Researcher: The target is a Ner winged helix-turn-helix DNA-binding domain-containing protein from Alphaproteobacteria.

Target sequence: MHMGMNSQKTLPTEPHERAVWVLGQLRLRGESYASISRKAGKSRFAARQAMYQPSAELERALADALEMPVHQLFPERFDGKGRRIHQERGAAA

Starting nanobody, numbered sequentially along the chain: QVQLVESGGGLVQAGGSLRLSCAASGFIFSLASFAWYRQAPGKEREWVAAIFSDGDTTKYADSVKGRFTISRDNAKNTVYLQMNSLKPEDTAVYYCYVLLGNDYWGQGTQVTVSA

Structure prediction before any mutation:
């Protein structure tokens, strides 16, 4: 929906739209998904994959790069007290 | 359609100054954030500076802090990069970048700094 892109003052709720938004925010800061992955010592796709599959380490690295709390970047992955509700890799609800 | 057109590049002696311009069209300029990148021959594209849509927040690569200033003029839909105290290592093609849901890049303007 084009209107969702026009209200980018808040995070997009759709995962792909969020992933595109995050990449742009990274590039404004001289980063990319590949550079974040490299700094974390992971494969070049790890940070982008973390936009779709829970990964505590990469989620924190992405949030830190954007200078925002991790629970604000991935609200569906935290409870109402800000505690992570999914484990990295193979997590179950 | 989104257009970014860089200008103001050229040949300059070390210690000199240049001002680059990025004229933007096809979107609401005042709502966008911009960056400058540069690419020297044989090197990867390197981030130089950014200016965010609030107009007050700017960020710079360490290699250019204190020498380069990014600015914007919303009335002219133009982003500027004032480059002072230029060094031969600043020689590169400079690209304007904007985020609008997708990445958009200009075609670049050449800056050459001679000793």
């Amino acid at each position: 929906m084009h209107m969702g892109m026009n209200s980018q003052k808040t995070l997009p709720t759709e995962p792909h739209e969020r992933a595109v938004w995050v990449l742009g925010q990274l590039r404004l800061r001289g980063e990319s998904y590949a550079s974040i992955s490299r700094k974390a010592g992971k494969s070049r796709f790890a940070a982008r994959q973390a936009m779709y599959q829970p990964s505590a380490e990469l989620e924190r690295a992405l949030a830190d790069a954007l200078e925002m709390p991790v629970h604000q970047l991935f609200p569906e992955r935290f409870d109402g007290k800000g505690r992570r509700i999914h484990q990295e890799r193979g997590a179950a609800a | 359609q989104v257009q970014l057109v860089e200008s103001g590049g050229g040949l300059v002696q070390a210690g000199g100054s240049l001002r680059l311009s990025c004229a933007a069209s096809g979107f609401i300029f005042s709502l966008a954030s911009f960056a400058w990148y540069r690419q020297a021959p044989g090197k990867e594209r390197e981030w130089v500076a950014a200016i965010f849509s609030d107009g007050d927040t700017t960020k710079y690569a360490d290699s250019v802090k204190g020498r380069f200033t990014i600015s914007r003029d919303n009335a002219k839909n133009t982003v500027y990069l004032q480059m002072n105290s230029l060094k031969p290592e600043d020689t590169a093609v400079y690209y304007c970048y904007v985020l609008l849901g997708n990445d958009y890049w200009g075609q670049g303007t050449q800056v050459t700094v001679s000793a």

Modeller: All structures and changes in binding here are computational predictions, and none is confirmed by measurement.

Researcher: The first trial puts tyrosine in place of Asp103, in the binder's CDR3. What happens?

Modeller: The variant is predicted to bind far worse. Asp103 lies against the target's Arg27 and forms a salt bridge with it, whereas the tyrosine variant has no reliable pose. A neutral, bulky ring cannot pair with arginine as a carboxylate does, which probably contributes to the loss. The starting design remains the template, the best design so far and the basis for the next substitution.

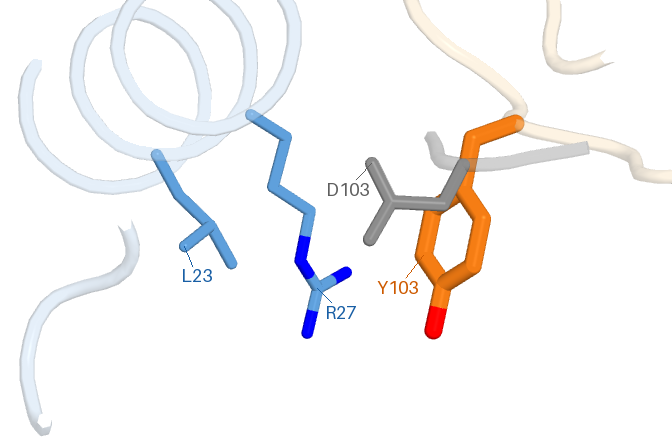
Tyrosine in place of Asp103, overlaid on the template's pose, with the old side chain gray, the new one orange and the target's Leu23 and Arg27 blue. The close-ups each come from a single predicted structure, whose polar contacts are dashed; some don't hold up in repeat predictions, and the text doesn't count them.

Researcher: What about tyrosine in place of Leu99, also in CDR3?

Modeller: Predicted affinity increases. Leucine rests on the target's Gly24, while tyrosine covers Val20 and Trp21 as well. Glycine has no side chain, so it plausibly leaves room on this helix for a flat ring to settle beside the hydrophobic neighbours. The pose shifts, and the binder's Ala35 comes to rest on the target's Leu28. This variant becomes the template.

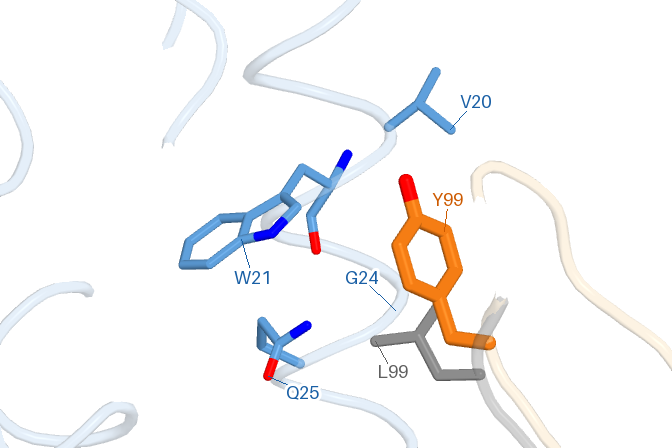
Tyrosine in place of Leu99, with the target's Val20, Trp21, Gly24 and Gln25.

Researcher: And valine in place of Gly101, further along that loop?

Modeller: Predicted affinity decreases sharply. Gly101 only grazes the target's Val20, and with valine the complex cannot be modelled with confidence. So light a contact does not explain the loss. The loop may need a backbone shape that glycine adopts easily, or it may lack room for a branched side chain. Glycine stays.

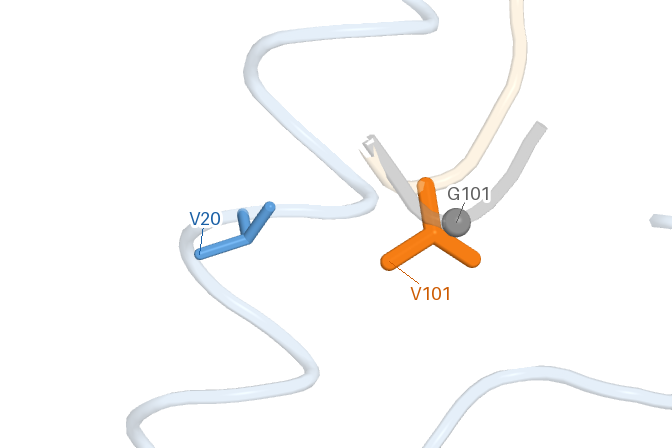
Valine in place of Gly101, overlaid on the template's pose, with the target's Val20.

Researcher: Next is alanine in place of Leu100, between those two positions.

Modeller: This design is predicted to bind better. Neither residue makes lasting contact with the target. Elsewhere, the binder's Trp47 picks up packing on the target's Leu28, a contact also seen in the starting design, and the binder's Lys59 comes near the target's Arg29, although both are positive. The smaller side chain may help indirectly, but the contacts give no clear reason. Ala100 joins Tyr99 in the template.

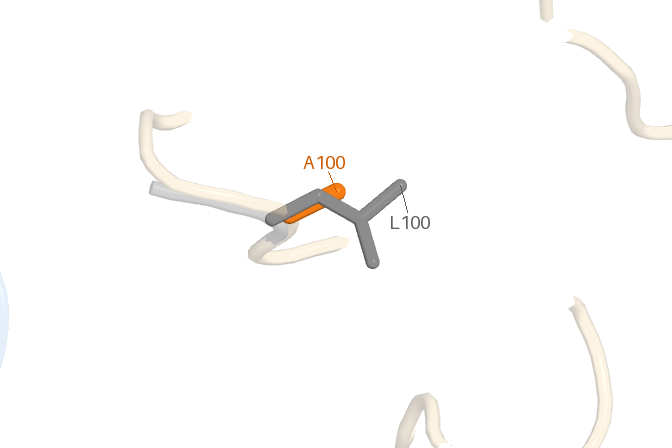
Alanine in place of Leu100, with no target residue close enough to be drawn.

Researcher: In CDR1, how does aspartate in place of Ser33 fare?

Modeller: It is predicted to bind much worse. Ser33 sits against the target's Leu28, and the aspartate variant finds no dependable position on the target. Aspartate is larger than serine and brings a charge up to a hydrophobic side chain, so either crowding or the cost of burying that charge could be responsible. The template keeps serine.

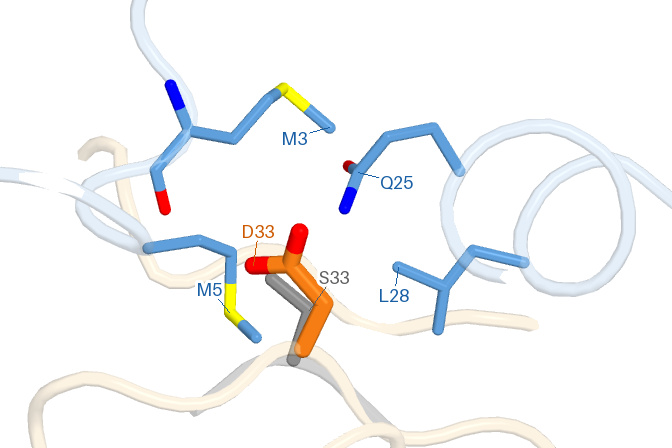
Aspartate in place of Ser33, overlaid on the template's pose, with the target's Met3, Met5, Gln25 and Leu28.

Researcher: What does threonine in place of the binder's Ile28 do, in the same loop?

Modeller: Predicted affinity is essentially unchanged. Isoleucine has no consistent contact with the target, and threonine just brushes its Met5. This position seems peripheral enough to accept either a hydrophobic or a polar side chain. The substitution is not carried forward.

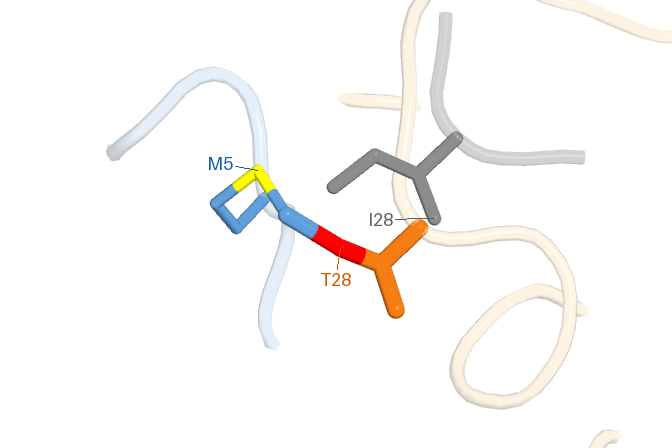
Threonine in place of the binder's Ile28, with the target's Met5.

Researcher: Back in CDR3, the trial is glutamate in place of Tyr97.

Modeller: There is a large decrease in predicted affinity. Tyr97 packs against the target's Arg27 and Leu28, and with glutamate no trustworthy pose emerges. An acid might seem a natural partner for arginine, but the ring offers a broad surface to both residues. Glutamate probably gives up that packing while placing a charge beside the leucine. Tyr97 is retained.

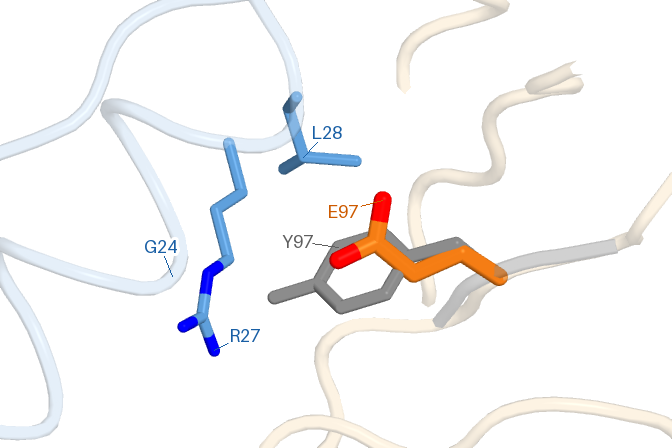
Glutamate in place of Tyr97, overlaid on the template's pose, with the target's Gly24, Arg27 and Leu28.

Researcher: What is the outcome with glycine in place of Ala50, in CDR2?

Modeller: The variant is predicted to bind about as well as the template. Both residues make only glancing contact with the target's Leu28, so the alanine methyl group appears to add little. The binder's Lys59 is no longer close to the target's Arg29, but separating those like charges brings no evident net benefit. The template stays as it is.

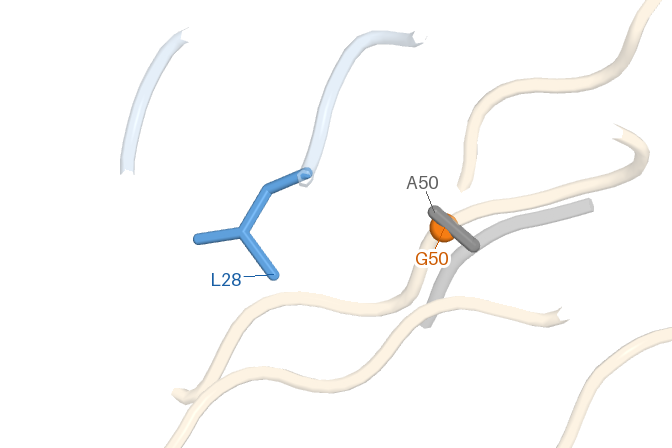
Glycine in place of Ala50, with the target's Leu28.

Researcher: And valine in place of Ser33?

Modeller: Predicted affinity decreases steeply. Where serine nestles against the target's Leu28, valine leaves the binder without a credible pose. Valine is uncharged and would ordinarily suit a leucine neighbour, so charge alone cannot account for both results here. Tight space, or a need for the serine hydroxyl, would fit both. Serine stays.

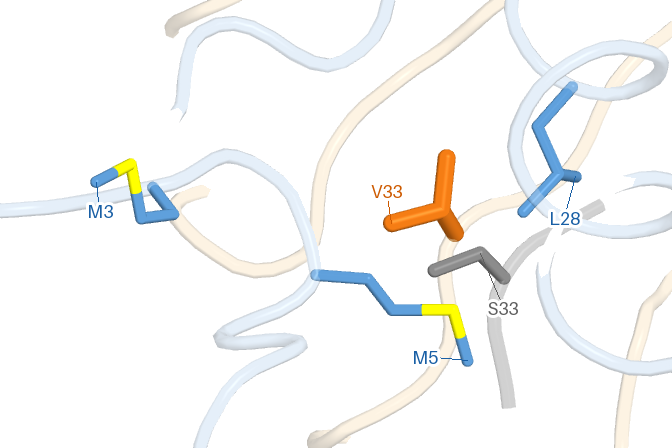
Valine in place of Ser33, with the target's Met3, Met5 and Leu28.

Researcher: Nearby in CDR1, what about lysine in place of Leu31?

Modeller: That is predicted to bind worse. Leucine lightly touches the target's Met5, while lysine holds no steady contact, and the binder's Trp47 loses its packing on the target's Leu28. A charged side chain may disturb how the loop sits, though the link to Trp47 is unclear. Leu31 is kept.

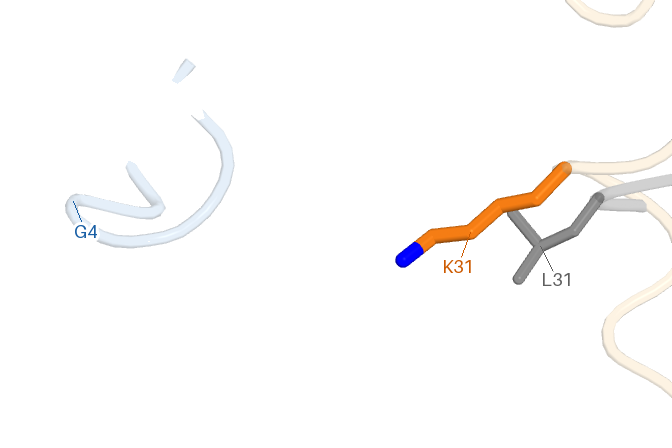
Lysine in place of Leu31, with the target's Gly4.

Researcher: The next trial has tryptophan in place of Tyr99.

Modeller: Predicted affinity holds about level. Tryptophan still lies on the target's Trp21 and Gly24, but lacks tyrosine's packing on Val20. Its larger ring may make up for that contact. With tyrosine ahead of leucine and tryptophan matching tyrosine, the patch seems to favor an aromatic face, with no reward for extra size. The template keeps Tyr99.

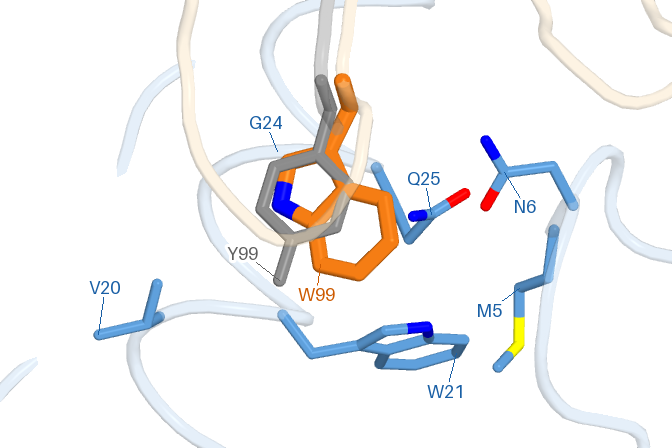
Tryptophan in place of Tyr99, with target residues including Val20, Trp21 and Gly24.

Researcher: How about lysine in place of Phe34, in CDR1?

Modeller: Here predicted affinity decreases. Either residue has only marginal contact with the target's Leu28, but with lysine the neighbouring Ala35 of the binder no longer packs on it. Position 34 usually points into a nanobody's core, so a charge there may unsettle the strand that presents Ser33 and Ala35. Phenylalanine remains.

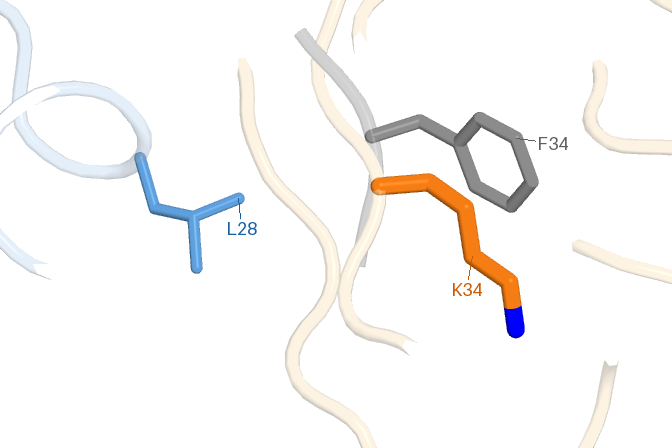
Lysine in place of Phe34, with the target's Leu28.

Researcher: What happens with leucine in place of Ser33?

Modeller: The design is predicted to bind far worse. Serine's fit against the target's Leu28 gives way to a complex with no well-defined pose. Aspartate, valine and leucine differ in charge and shape, but all are bulkier than serine, so limited room is the simplest inference. All three also lack its hydroxyl, which may matter too. Ser33 stays in the template.

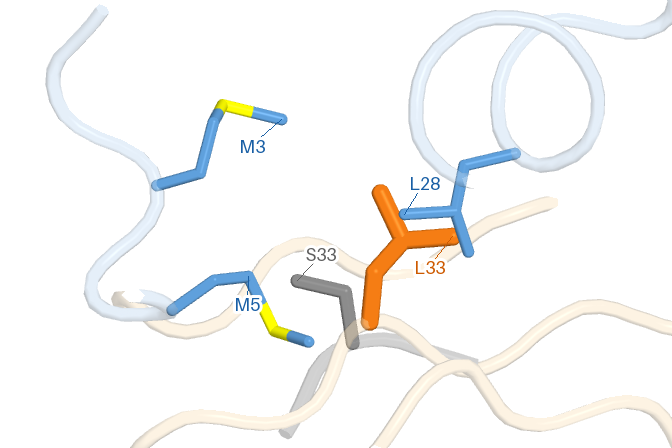
Leucine in place of Ser33, overlaid on the template's pose, with the target's Met3, Met5 and Leu28.

Researcher: And methionine in place of Tyr97?

Modeller: It is predicted to bind worse. Methionine keeps the contact with the target's Arg27 but loses the one with Leu28, and the binder shifts. The penalty is milder than with glutamate, which suggests that a nonpolar chain does part of the job, while the ring is better able to span both residues. Tyrosine is kept.

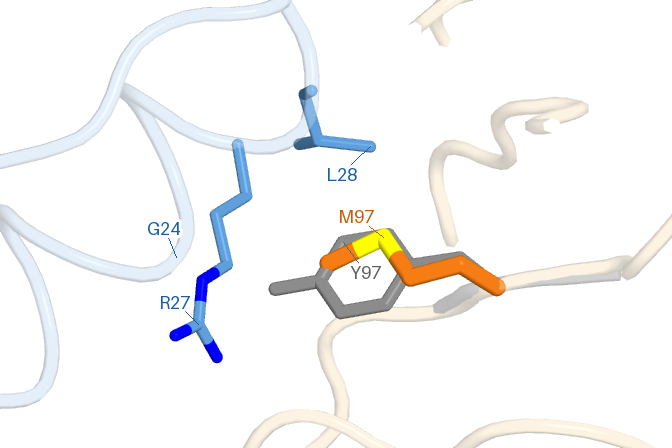
Methionine in place of Tyr97, with the target's Gly24, Arg27 and Leu28.

Researcher: In CDR2, what does glycine in place of Phe52 do?

Modeller: Predicted affinity decreases. The phenyl ring packs on the target's Leu28 and Arg29, whereas glycine merely skims its Gly4 and Met5 in an altered pose. The binder's Trp47 also loses its packing on Leu28. Removing the ring probably uncovers a surface that the two aromatic residues enclose together. The template retains Phe52.

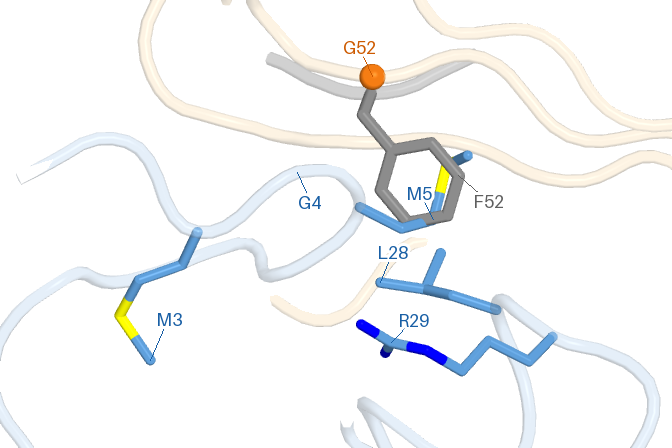
Glycine in place of Phe52, with target residues including Gly4, Met5, Leu28 and Arg29.

Researcher: What about glutamate in place of Asp103?

Modeller: This variant is predicted to bind better. Glutamate keeps the salt bridge to the target's Arg27, and its packing is now against the target's Leu23. The pose moves, bringing the binder's framework residue Trp105 onto Arg27 and breaking a salt bridge between the binder's Lys59 and the target's Glu67. The extra methylene plausibly lets the acid pair with Arg27 from a better position. Set beside the tyrosine trial, this suggests that added length helps provided the charge is kept. Glu103 enters the template.

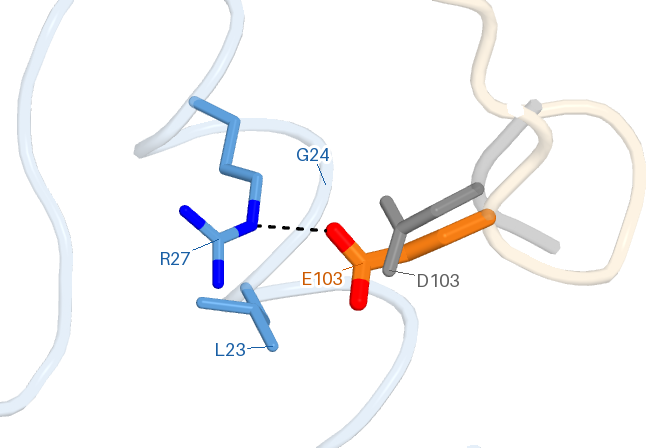
Glutamate in place of Asp103, with the target's Leu23, Gly24 and Arg27.

Researcher: And leucine in place of Phe52?

Modeller: Predicted affinity decreases relative to the new template. Phenylalanine lies across the target's Leu28 and Arg29, but leucine makes no sustained contact, and the pose changes. Since neither glycine nor leucine preserves that packing, the ring's reach and flat shape probably matter beyond its hydrophobicity. Phe52 stays.

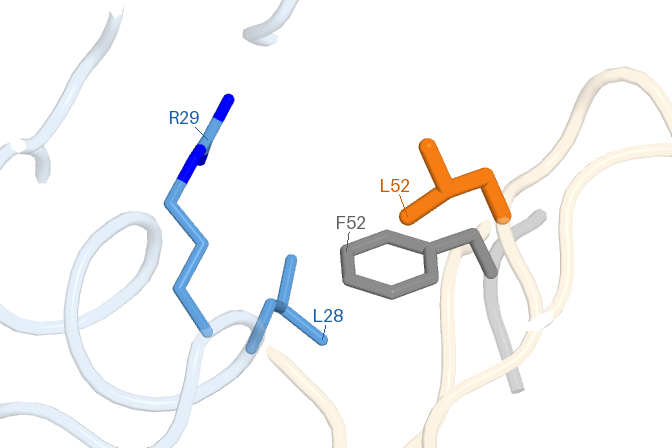
Leucine in place of Phe52, with the target's Leu28 and Arg29.

Researcher: Which design comes out best overall?

Modeller: The one with tyrosine in place of Leu99, alanine in place of Leu100 and glutamate in place of Asp103, all in CDR3. It is predicted to bind far better than the starting nanobody, and its interface is modelled with confidence.

Final sequence: QVQLVESGGGLVQAGGSLRLSCAASGFIFSLASFAWYRQAPGKEREWVAAIFSDGDTTKYADSVKGRFTISRDNAKNTVYLQMNSLKPEDTAVYYCYVYAGNEYWGQGTQVTVSA

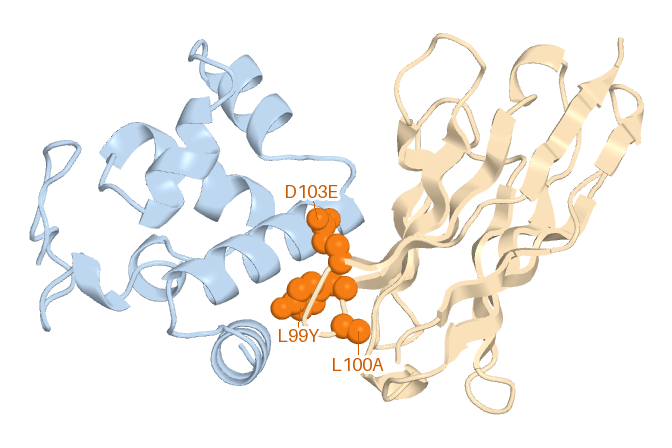
The whole final complex, with the target pale blue, the binder pale orange and the side chains that differ from the start as orange spheres.

Researcher: What does this target want from a binder?

Modeller: The predictions favor a close fit around the target's helix from Val20 to Arg29, centred on Arg27 and Leu28. On the binder, that means aromatic rings at 97, spanning Arg27 and Leu28, and at 52, covering Leu28 and Arg29. Position 99 takes tyrosine or tryptophan over Trp21 and Gly24. Position 103 needs an acid for Arg27, with glutamate preferred.

The binder's small Ser33 and Ala35 also pack on Leu28. From the framework, Tyr37 and Trp47 hydrogen-bond to the backbone of Arg27 and Leu28 respectively, and Trp105 rests on Arg27, though these three and Ala35 are untested by substitution. Within CDR3, the predictions favor alanine over leucine at 100 and glycine over valine at 101.

They argue against enlarging Ser33, giving up the rings at 52 or 97, trading the acid at 103 for tyrosine, or putting lysine at 31 or 34.